Student: Which surface does this 91-residue minibinder cover on its target, a peptidase A2 domain-containing protein from Novosphingobium?

The target is: MRIDSGADRTMIETLRGGTGRRGAWLKLLSEVVALGGPDVEFLRHSERPWSSATFTGARHVIALAFTGRIAVDCGEQFIAALPDHEFTLPGQLVAEATIAAVEYENGPEPRMTVEAELLLLEDC

The starting binder is: SPNGLSIRYLEELVAQLKKLEKKKPKSKKDRRTKIRIMALGELAIEELRKEKPDKAYLEKLLESLDKKAKNPYFRKDAEAIIKIIRKLIAA

Modelled complex:
Amino acid sequence: MRIDSGADRTMIETLRGGTGRRGAWLKLLSEVVALGGPDVEFLRHSERPWSSATFTGARHVIALAFTGRIAVDCGEQFIAALPDHEFTLPGQLVAEATIAAVEYENGPEPRMTVEAELLLLEDC
Amino acid sequence: SPNGLSIRYLEELVAQLKKLEKKKPKSKKDRRTKIRIMALGELAIEELRKEKPDKAYLEKLLESLDKKAKNPYFRKDAEAIIKIIRKLIAA
Repeated sequence: MRIDSGADRTMIETLRGGTGRRGAWLKLLSEVVALGGPDVEFLRHSERPWSSATFTGARHVIALAFTGRIAVDCGEQFIAALPDHEFTLPGQLVAEATIAAVEYENGPEPRMTVEAELLLLEDC
Repeated sequence: SPNGLSIRYLEELVAQLKKLEKKKPKSKKDRRTKIRIMALGELAIEELRKEKPDKAYLEKLLESLDKKAKNPYFRKDAEAIIKIIRKLIAA
């Protein structure tokens, strides 16, 4: 996995989140990166609180990039695998994982950017 | 009126989710499936209550629910929810 300097700082700051949720976020990120393969690039993360009549949780958006032919092939596998991946997170359940956006970019190397959207529920 | 029919279908959808909530899961895997179906249903209710529901988003929710309908223990529950959501999209 490759993370540029700006993304590294942002990811570290995100991982300092509240007690208990830090463990779930670390595990979520780890499983997402494993699906993306060794060359996946973390671009950004956002989190928006969500609640319903029954549930409390958050919507997460994770943006990833895949640069180069091999990495783009991994990105296609990531897109196919994410919605059906069974996450195992402490204290939380992934109710839904979807591919919200895919963009292909021209250049010296092929490049794919992917936005994944995940609904995380507090599981208690 | 169409609005009156939509209100009835929304009430039926809420009732189906409450019925599902009471159904006891047989395993940890079934418990996760139950929660996922309920969450998808509540996402659909949230969207369907908007002035201009996003039909493309609702269709994505239906696709996710169709996958959950493959679980034999929850198939009828998921199918009932799907049917109501489709009626609401069509209304």

Tutor: Its second and third helices cover mostly strands and loops, where the target's hydrophobic Trp50, Phe55 and Leu93 lie among acidic residues. All structures and outcomes here are computed, with nothing measured in a lab. Each mutant is built on, and compared with, the best design so far.

Student: Take Ile35→Met, Met38→Glu and Leu43→Ile, in the binder's second helix. Ile35 touches the target's Phe55 and Leu93, Met38 its Thr54 and Phe55, and Leu43 its Trp50 and Leu119. Is predicted binding raised, lowered or preserved?

Tutor: Sharply lowered. Met35 adds target Asp123, but Glu38 loses Thr54 and Ile43 loses Leu119. A charge beside Phe55's ring may be costly.

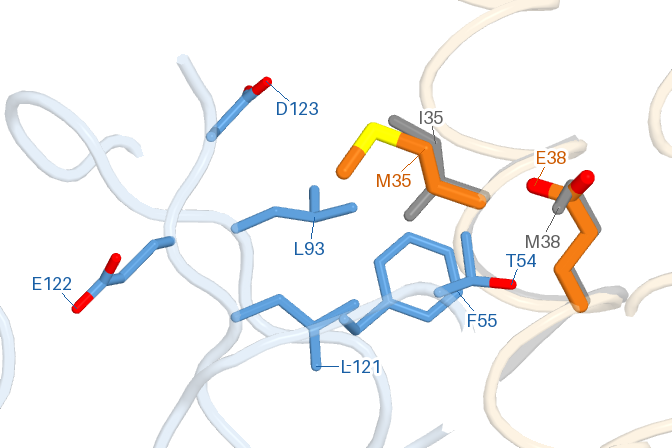
Ile35→Met and Met38→Glu near target Phe55 and Leu93, with old side chains gray, new ones orange and target residues blue. Each close-up shows one of several predicted models, with close polar atoms joined by dashes; only those that persist from model to model count as bonds in the text.

Student: Arg31 forms a salt bridge with target Asp123. Arg36 forms one with Glu86, touches Ala95 and hydrogen-bonds to Val94's backbone. Do Arg31→Asn and Arg36→Ile strengthen the predicted hold?

Tutor: No, it gets much weaker. Asn31 has no lasting contact, and Ile36 only rests against Leu93 and Ala95. Removing two positive charges probably suits this acidic surface poorly.

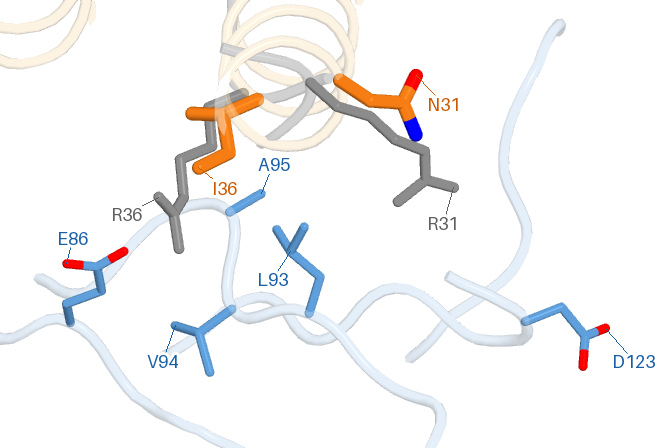
Arg31→Asn and Arg36→Ile near target Glu86 and Asp123.

Student: Glu42 hydrogen-bonds to target Ser52 and Thr54 and touches Phe55; Ser64, in the third helix, hydrogen-bonds to target Glu96. Are Glu42→Gln and Ser64→Tyr deleterious?

Tutor: Yes, severely, the prediction says. Gln42 loses the bonds to Ser52 and Thr54's backbone, while Tyr64 lies against Glu96 and Thr98 without bonding. Either polar loss could matter.

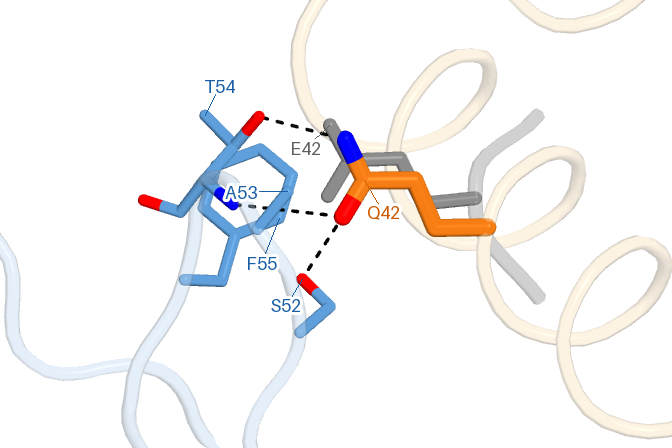
Glu42→Gln beside target Ser52, Thr54 and Phe55.

Student: Glu46 hydrogen-bonds to target Trp50, while Leu61 has no steady partner. Are Glu46→Gln and Leu61→His likely to make the binder stickier?

Tutor: Yes, it is predicted to be stickier, and this becomes the best design so far. Gln46 keeps its bond, nestles against Trp50 and bonds to Ser51's backbone; His61 bonds to Glu96. Both new side chains can donate hydrogen bonds, which may explain the gain.

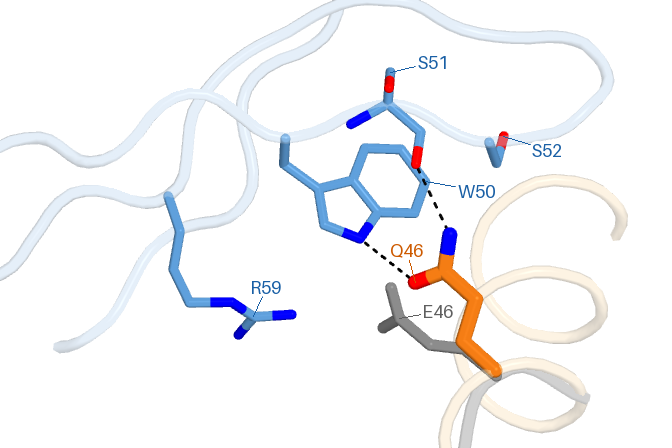
Glu46→Gln beside target Trp50 and Ser51.

Student: Ile35 sits against target Phe55 and Leu93; Lys60 now touches target Thr98 and bonds to Ile99's backbone. Which way do Ile35→Gly and Lys60→Ile move predicted binding?

Tutor: They lower it. Gly35 hardly reaches either partner, and Ile60 keeps only Thr98. Lost hydrophobic contact and a lost hydrogen bond are both plausible causes.

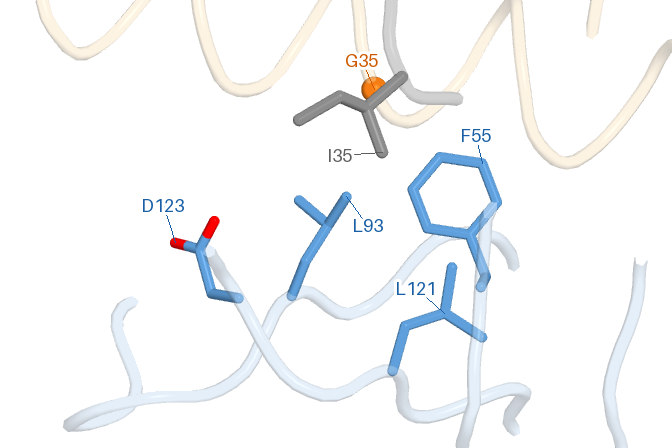
Ile35→Gly near target Phe55 and Leu93.

Student: Arg36 engages target Glu86, Leu93, Val94 and Ala95, while Leu43 touches Trp50. Do Arg36→Leu and Leu43→Thr tighten the modelled grip?

Tutor: No, it weakens. Leu36 keeps only Ala95. Thr43 retains Trp50 and bonds to Glu96, but binder Ser64 loses that glutamate. Position 36 again seems to miss its charge.

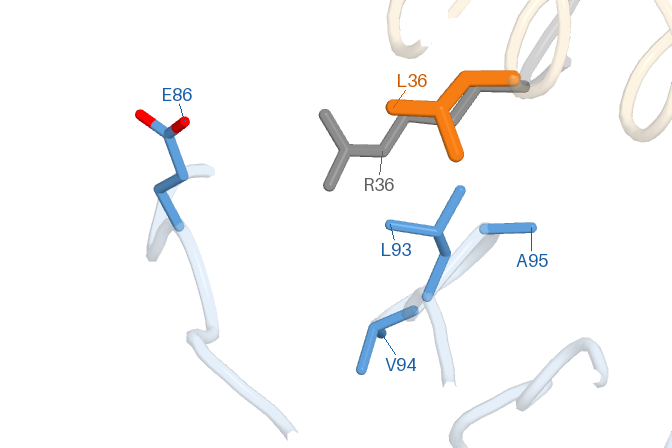
Arg36→Leu near target Glu86 and Ala95.

Student: With Glu42 bonded to target Ser52 and Thr54, and Leu43 against Trp50, are Glu42→Lys and Leu43→Ala harmful?

Tutor: Yes, predicted binding falls steeply. Lys42 keeps just one bond, to Thr54, and Ala43 still touches Trp50. Lysine's side chain cannot accept hydrogen bonds as a carboxylate does, and alanine presumably covers less of the ring.

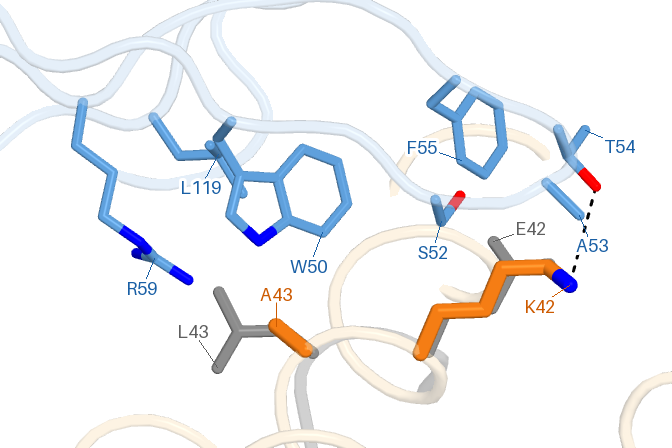
Glu42→Lys and Leu43→Ala near target Trp50, Ser52 and Thr54.

Student: Gln46 bonds to target Trp50 and Ser51, and Ser64 to Glu96. Should Gln46→Glu and Ser64→Leu make a stickier binder?

Tutor: No, a far less sticky one is expected. Glu46 keeps only the Trp50 bond, and Leu64 merely touches Glu96. Giving up two hydrogen-bond donors is the likely problem.

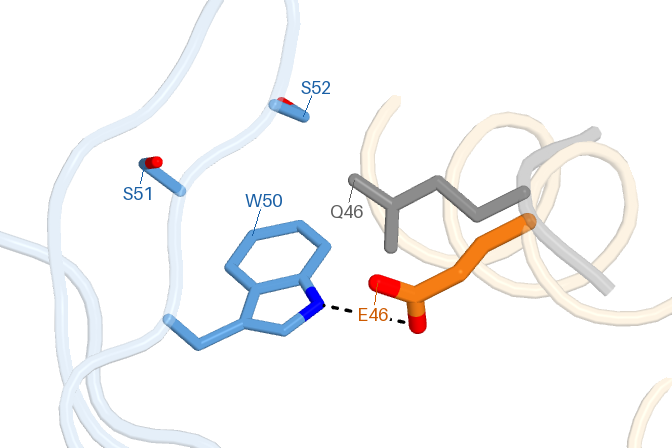
Gln46→Glu beside target Trp50 and Ser51.

Student: Arg32 pairs with target Glu86 and touches Leu93; Ile35 touches Phe55 and Leu93. Do Arg32→Lys and Ile35→Val raise, lower or preserve computed binding?

Tutor: They roughly preserve it, and are not carried forward. All those contacts survive, suggesting that a positive charge and a branched hydrophobic side chain suffice here.

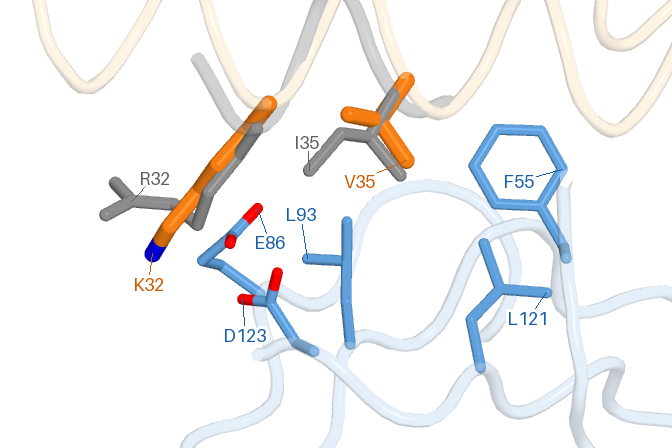
Arg32→Lys and Ile35→Val near target Phe55, Glu86 and Leu93.

Student: Ile35 meets target Phe55 and Leu93, and Gln46 bonds to Trp50 and Ser51. Do Ile35→Phe and Gln46→Ile strengthen binding?

Tutor: No, it is predicted to be far weaker, with no reliable placement of the binder. Contacts therefore explain nothing, though phenylalanine might crowd the site and isoleucine lacks glutamine's amide.

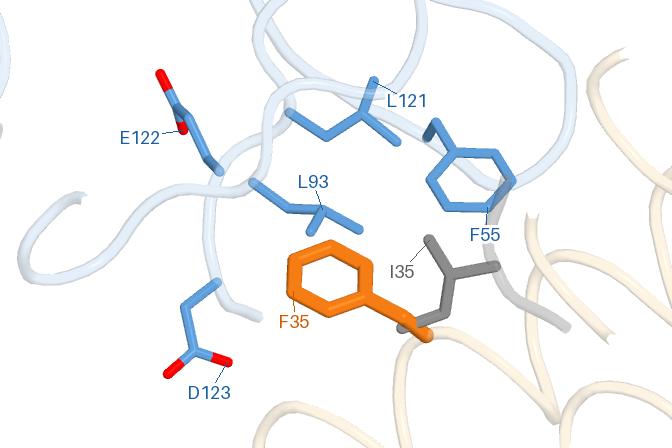
Ile35→Phe near target Phe55 and Leu93.

Student: Met38 touches target Thr54 and Phe55, and Ala39 touches Phe55 and Leu121. Are Met38→Ile and Ala39→Trp deleterious?

Tutor: Yes, greatly so in the prediction, and the binder's position is uncertain. One guess is that tryptophan cannot fit where alanine's methyl group sits.

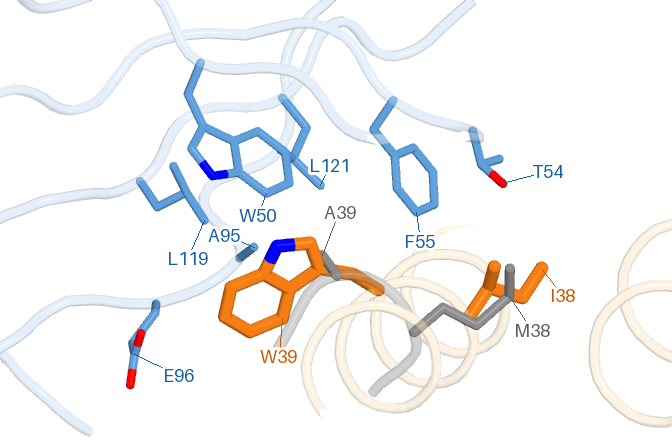
Met38→Ile and Ala39→Trp near target Phe55 and Leu121.

Student: Glu42 bonds to target Ser52 and Thr54, while Lys67 pairs with Asp84. Are Glu42→Arg and Lys67→Gln likely to add stickiness?

Tutor: No, the modelled binder is less sticky. Arg42 touches Trp50, Ser52 and Phe55 without hydrogen bonds, and Gln67 only grazes Asp84. The added ring contact apparently cannot repay the polar losses.

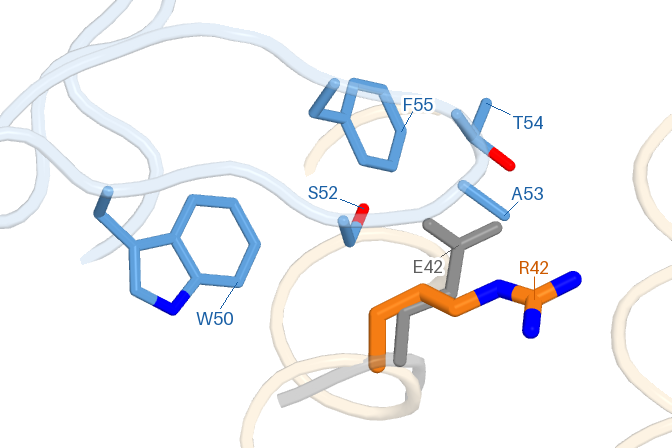
Glu42→Arg near target Trp50, Ser52 and Phe55.

Student: Arg31 pairs with target Asp123, and Leu43 rests on Trp50. What do Arg31→Leu and Leu43→Pro do to predicted binding?

Tutor: They lower it drastically, leaving no trustworthy arrangement to inspect. Proline may distort the second helix, and leucine cannot form a salt bridge.

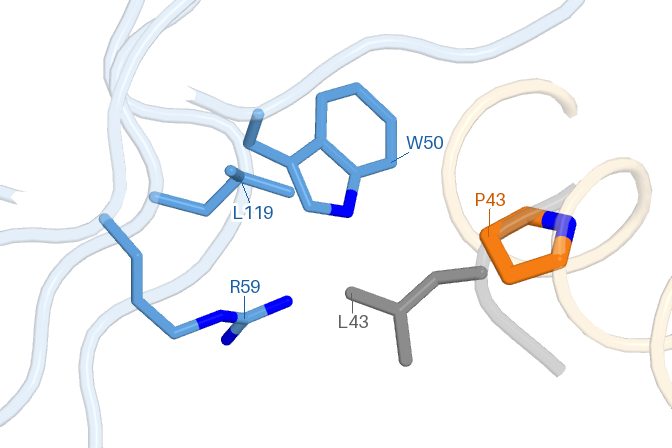
Leu43→Pro near target Trp50 and Leu119.

Student: Leu40 touches target Glu96, Lys67 pairs with Asp84, and Lys70 has no regular contact. Do Leu40→Ile, Lys67→Arg and Lys70→Arg strengthen the hold?

Tutor: Yes, the predicted hold strengthens, making this the best design so far. Ile40 still touches Glu96, both arginines pair with Asp84, and Arg67 also meets Pro83, although binder Arg31 loses Asp123. Arginine's broad charged tip may suit this site, but no mutation is isolated.

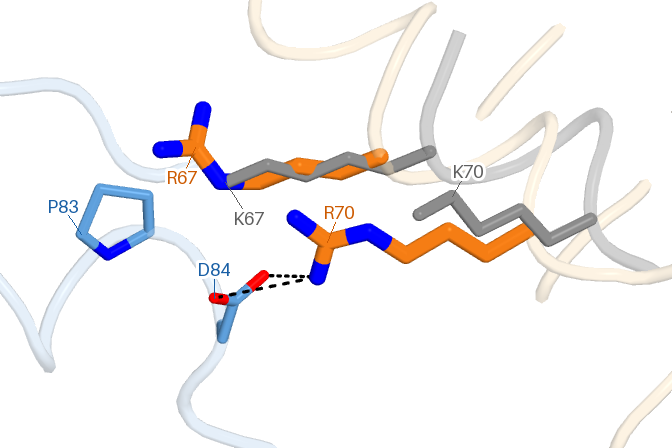
Lys67→Arg and Lys70→Arg near target Pro83 and Asp84.

Student: Ile40 touches target Glu96, and Glu42 bonds to Ser52 and Thr54. Are Ile40→Arg and Glu42→Asp detrimental?

Tutor: Yes, the computed loss is large. Arg40 gains a salt bridge with Glu96, but binder His61 loses its bond there. Asp42 bonds only to Ser52. Arginine may disturb the existing network around Glu96.

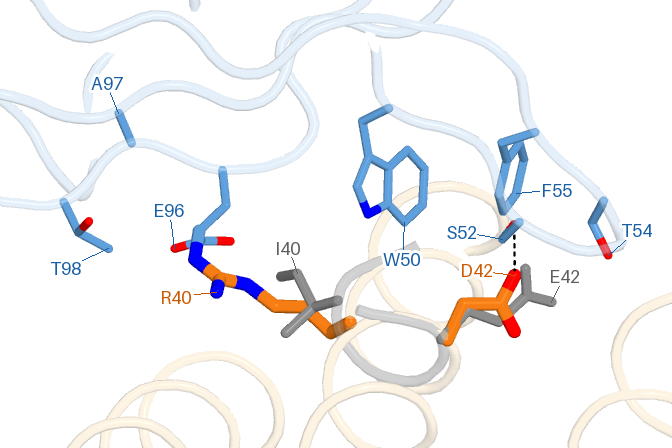
Ile40→Arg and Glu42→Asp near target Ser52, Thr54 and Glu96.

Student: Ile40 and Ser64 both contact target Glu96, and Gln46 bonds to Trp50 and Ser51. Would Ile40→Ser, Gln46→Arg and Ser64→Val make it stickier?

Tutor: No, much less sticky by prediction. Ser40 and Val64 lose steady contact, while Arg46 keeps the Ser51 bond but only leans on Trp50. Weaker support at both sites probably adds up.

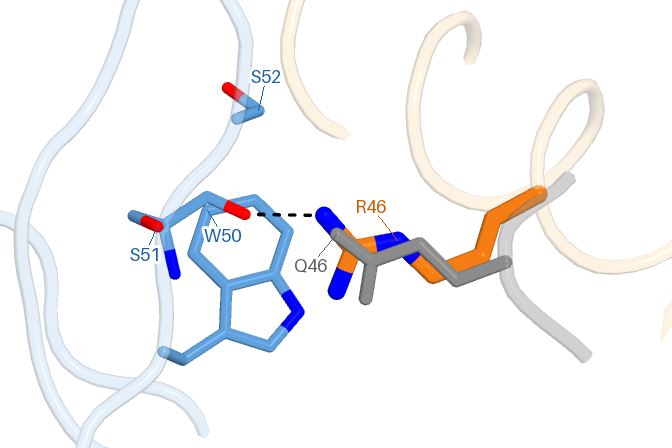
Gln46→Arg beside target Trp50 and Ser51.

Student: Gln46 bonds to target Trp50 and Ser51, and His61 to Glu96. Do Gln46→Glu and His61→Leu raise, lower or preserve the predicted affinity?

Tutor: They lower it. Restoring these starting residues removes the bonds to Ser51 and Glu96. That supports the pair's value without dividing the credit.

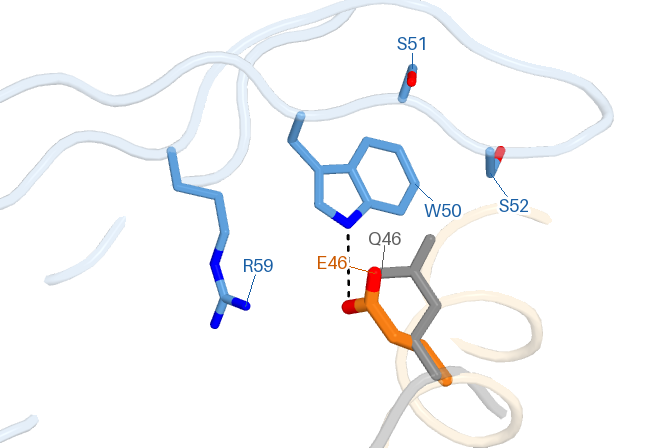
Gln46→Glu near target Trp50, Ser51 and Arg59.

Student: Arg36 pairs with target Glu86 and bonds to Val94's backbone; Glu42 bonds to Ser52 and Thr54. Do Arg36→Lys and Glu42→Asp strengthen binding?

Tutor: No, predicted binding stays about level, so neither is kept. Lys36 retains the salt bridge without the backbone bond; Asp42 bonds to Ser52 and touches Trp50. Keeping both charges seems sufficient, which points to Arg40 as the likelier cause of the earlier drop with Asp42.

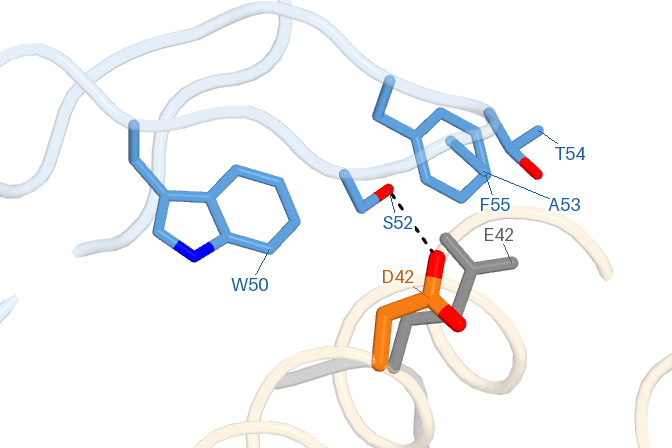
Glu42→Asp near target Trp50, Ser52 and Thr54.

Student: Ala39 touches target Phe55 and Leu121, Glu42 bonds to Ser52 and Thr54, and Tyr57 bonds to Arg59 and Glu117. Are Ala39→Arg, Glu42→Asp and Tyr57→Gln deleterious?

Tutor: Yes, heavily, according to the prediction, which finds no dependable docking. Since Asp42 can be tolerated, suspicion falls on crowding at 39 or the loss of Tyr57.

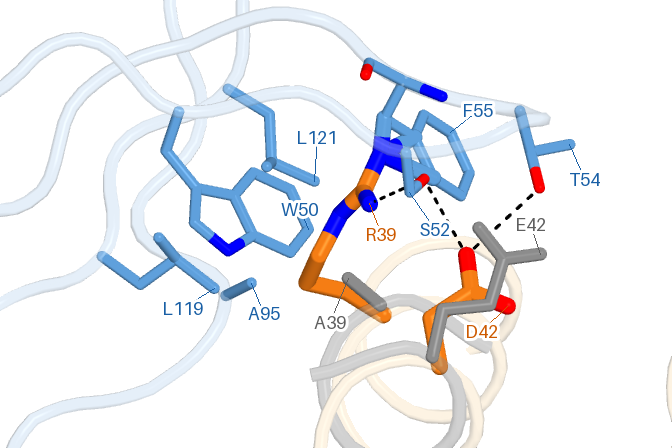
Ala39→Arg and Glu42→Asp near target Ser52, Phe55 and Leu121.

Student: Which design is best overall?

Tutor: The one carrying Leu40→Ile, Glu46→Gln, Leu61→His, Lys67→Arg and Lys70→Arg. Its modelled interface is confident, and its predicted binding is far better than the starting binder's.

Its sequence is: SPNGLSIRYLEELVAQLKKLEKKKPKSKKDRRTKIRIMAIGELAIQELRKEKPDKAYLEKHLESLDRKARNPYFRKDAEAIIKIIRKLIAA

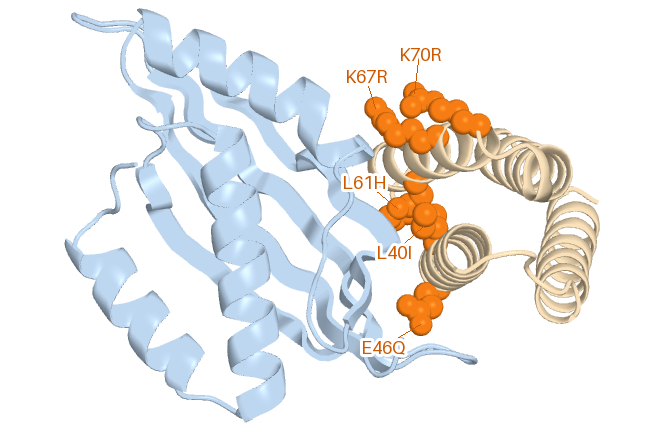
The final complex, with the target pale blue, the binder pale orange and the side chains that differ from the start as orange spheres.

Student: What does this target want from a binder?

Tutor: The predictions favor a hydrophobic face on the second helix: isoleucine or valine at 35 against target Phe55 and Leu93, Met38 and a small Ala39 against Phe55, and Leu43 against Trp50. Around it, they favor positive charges at 32 and 36 for target Glu86, an acid at 42 for the Ser52 loop, and Gln46 for Trp50 and Ser51. Target Glu96 is served by Ile40, His61 and Ser64, and Asp84 by arginines at 67 and 70.

Because the mutations come in groups, these preferences are inferences. The predictions argue against bulk at 39, glycine or a large ring at 35, proline at 43, arginine at 40, removing the charge at 36 or the acid at 42, and hydrophobic replacements for the hydrogen-bonding residues at 46, 61 and 64.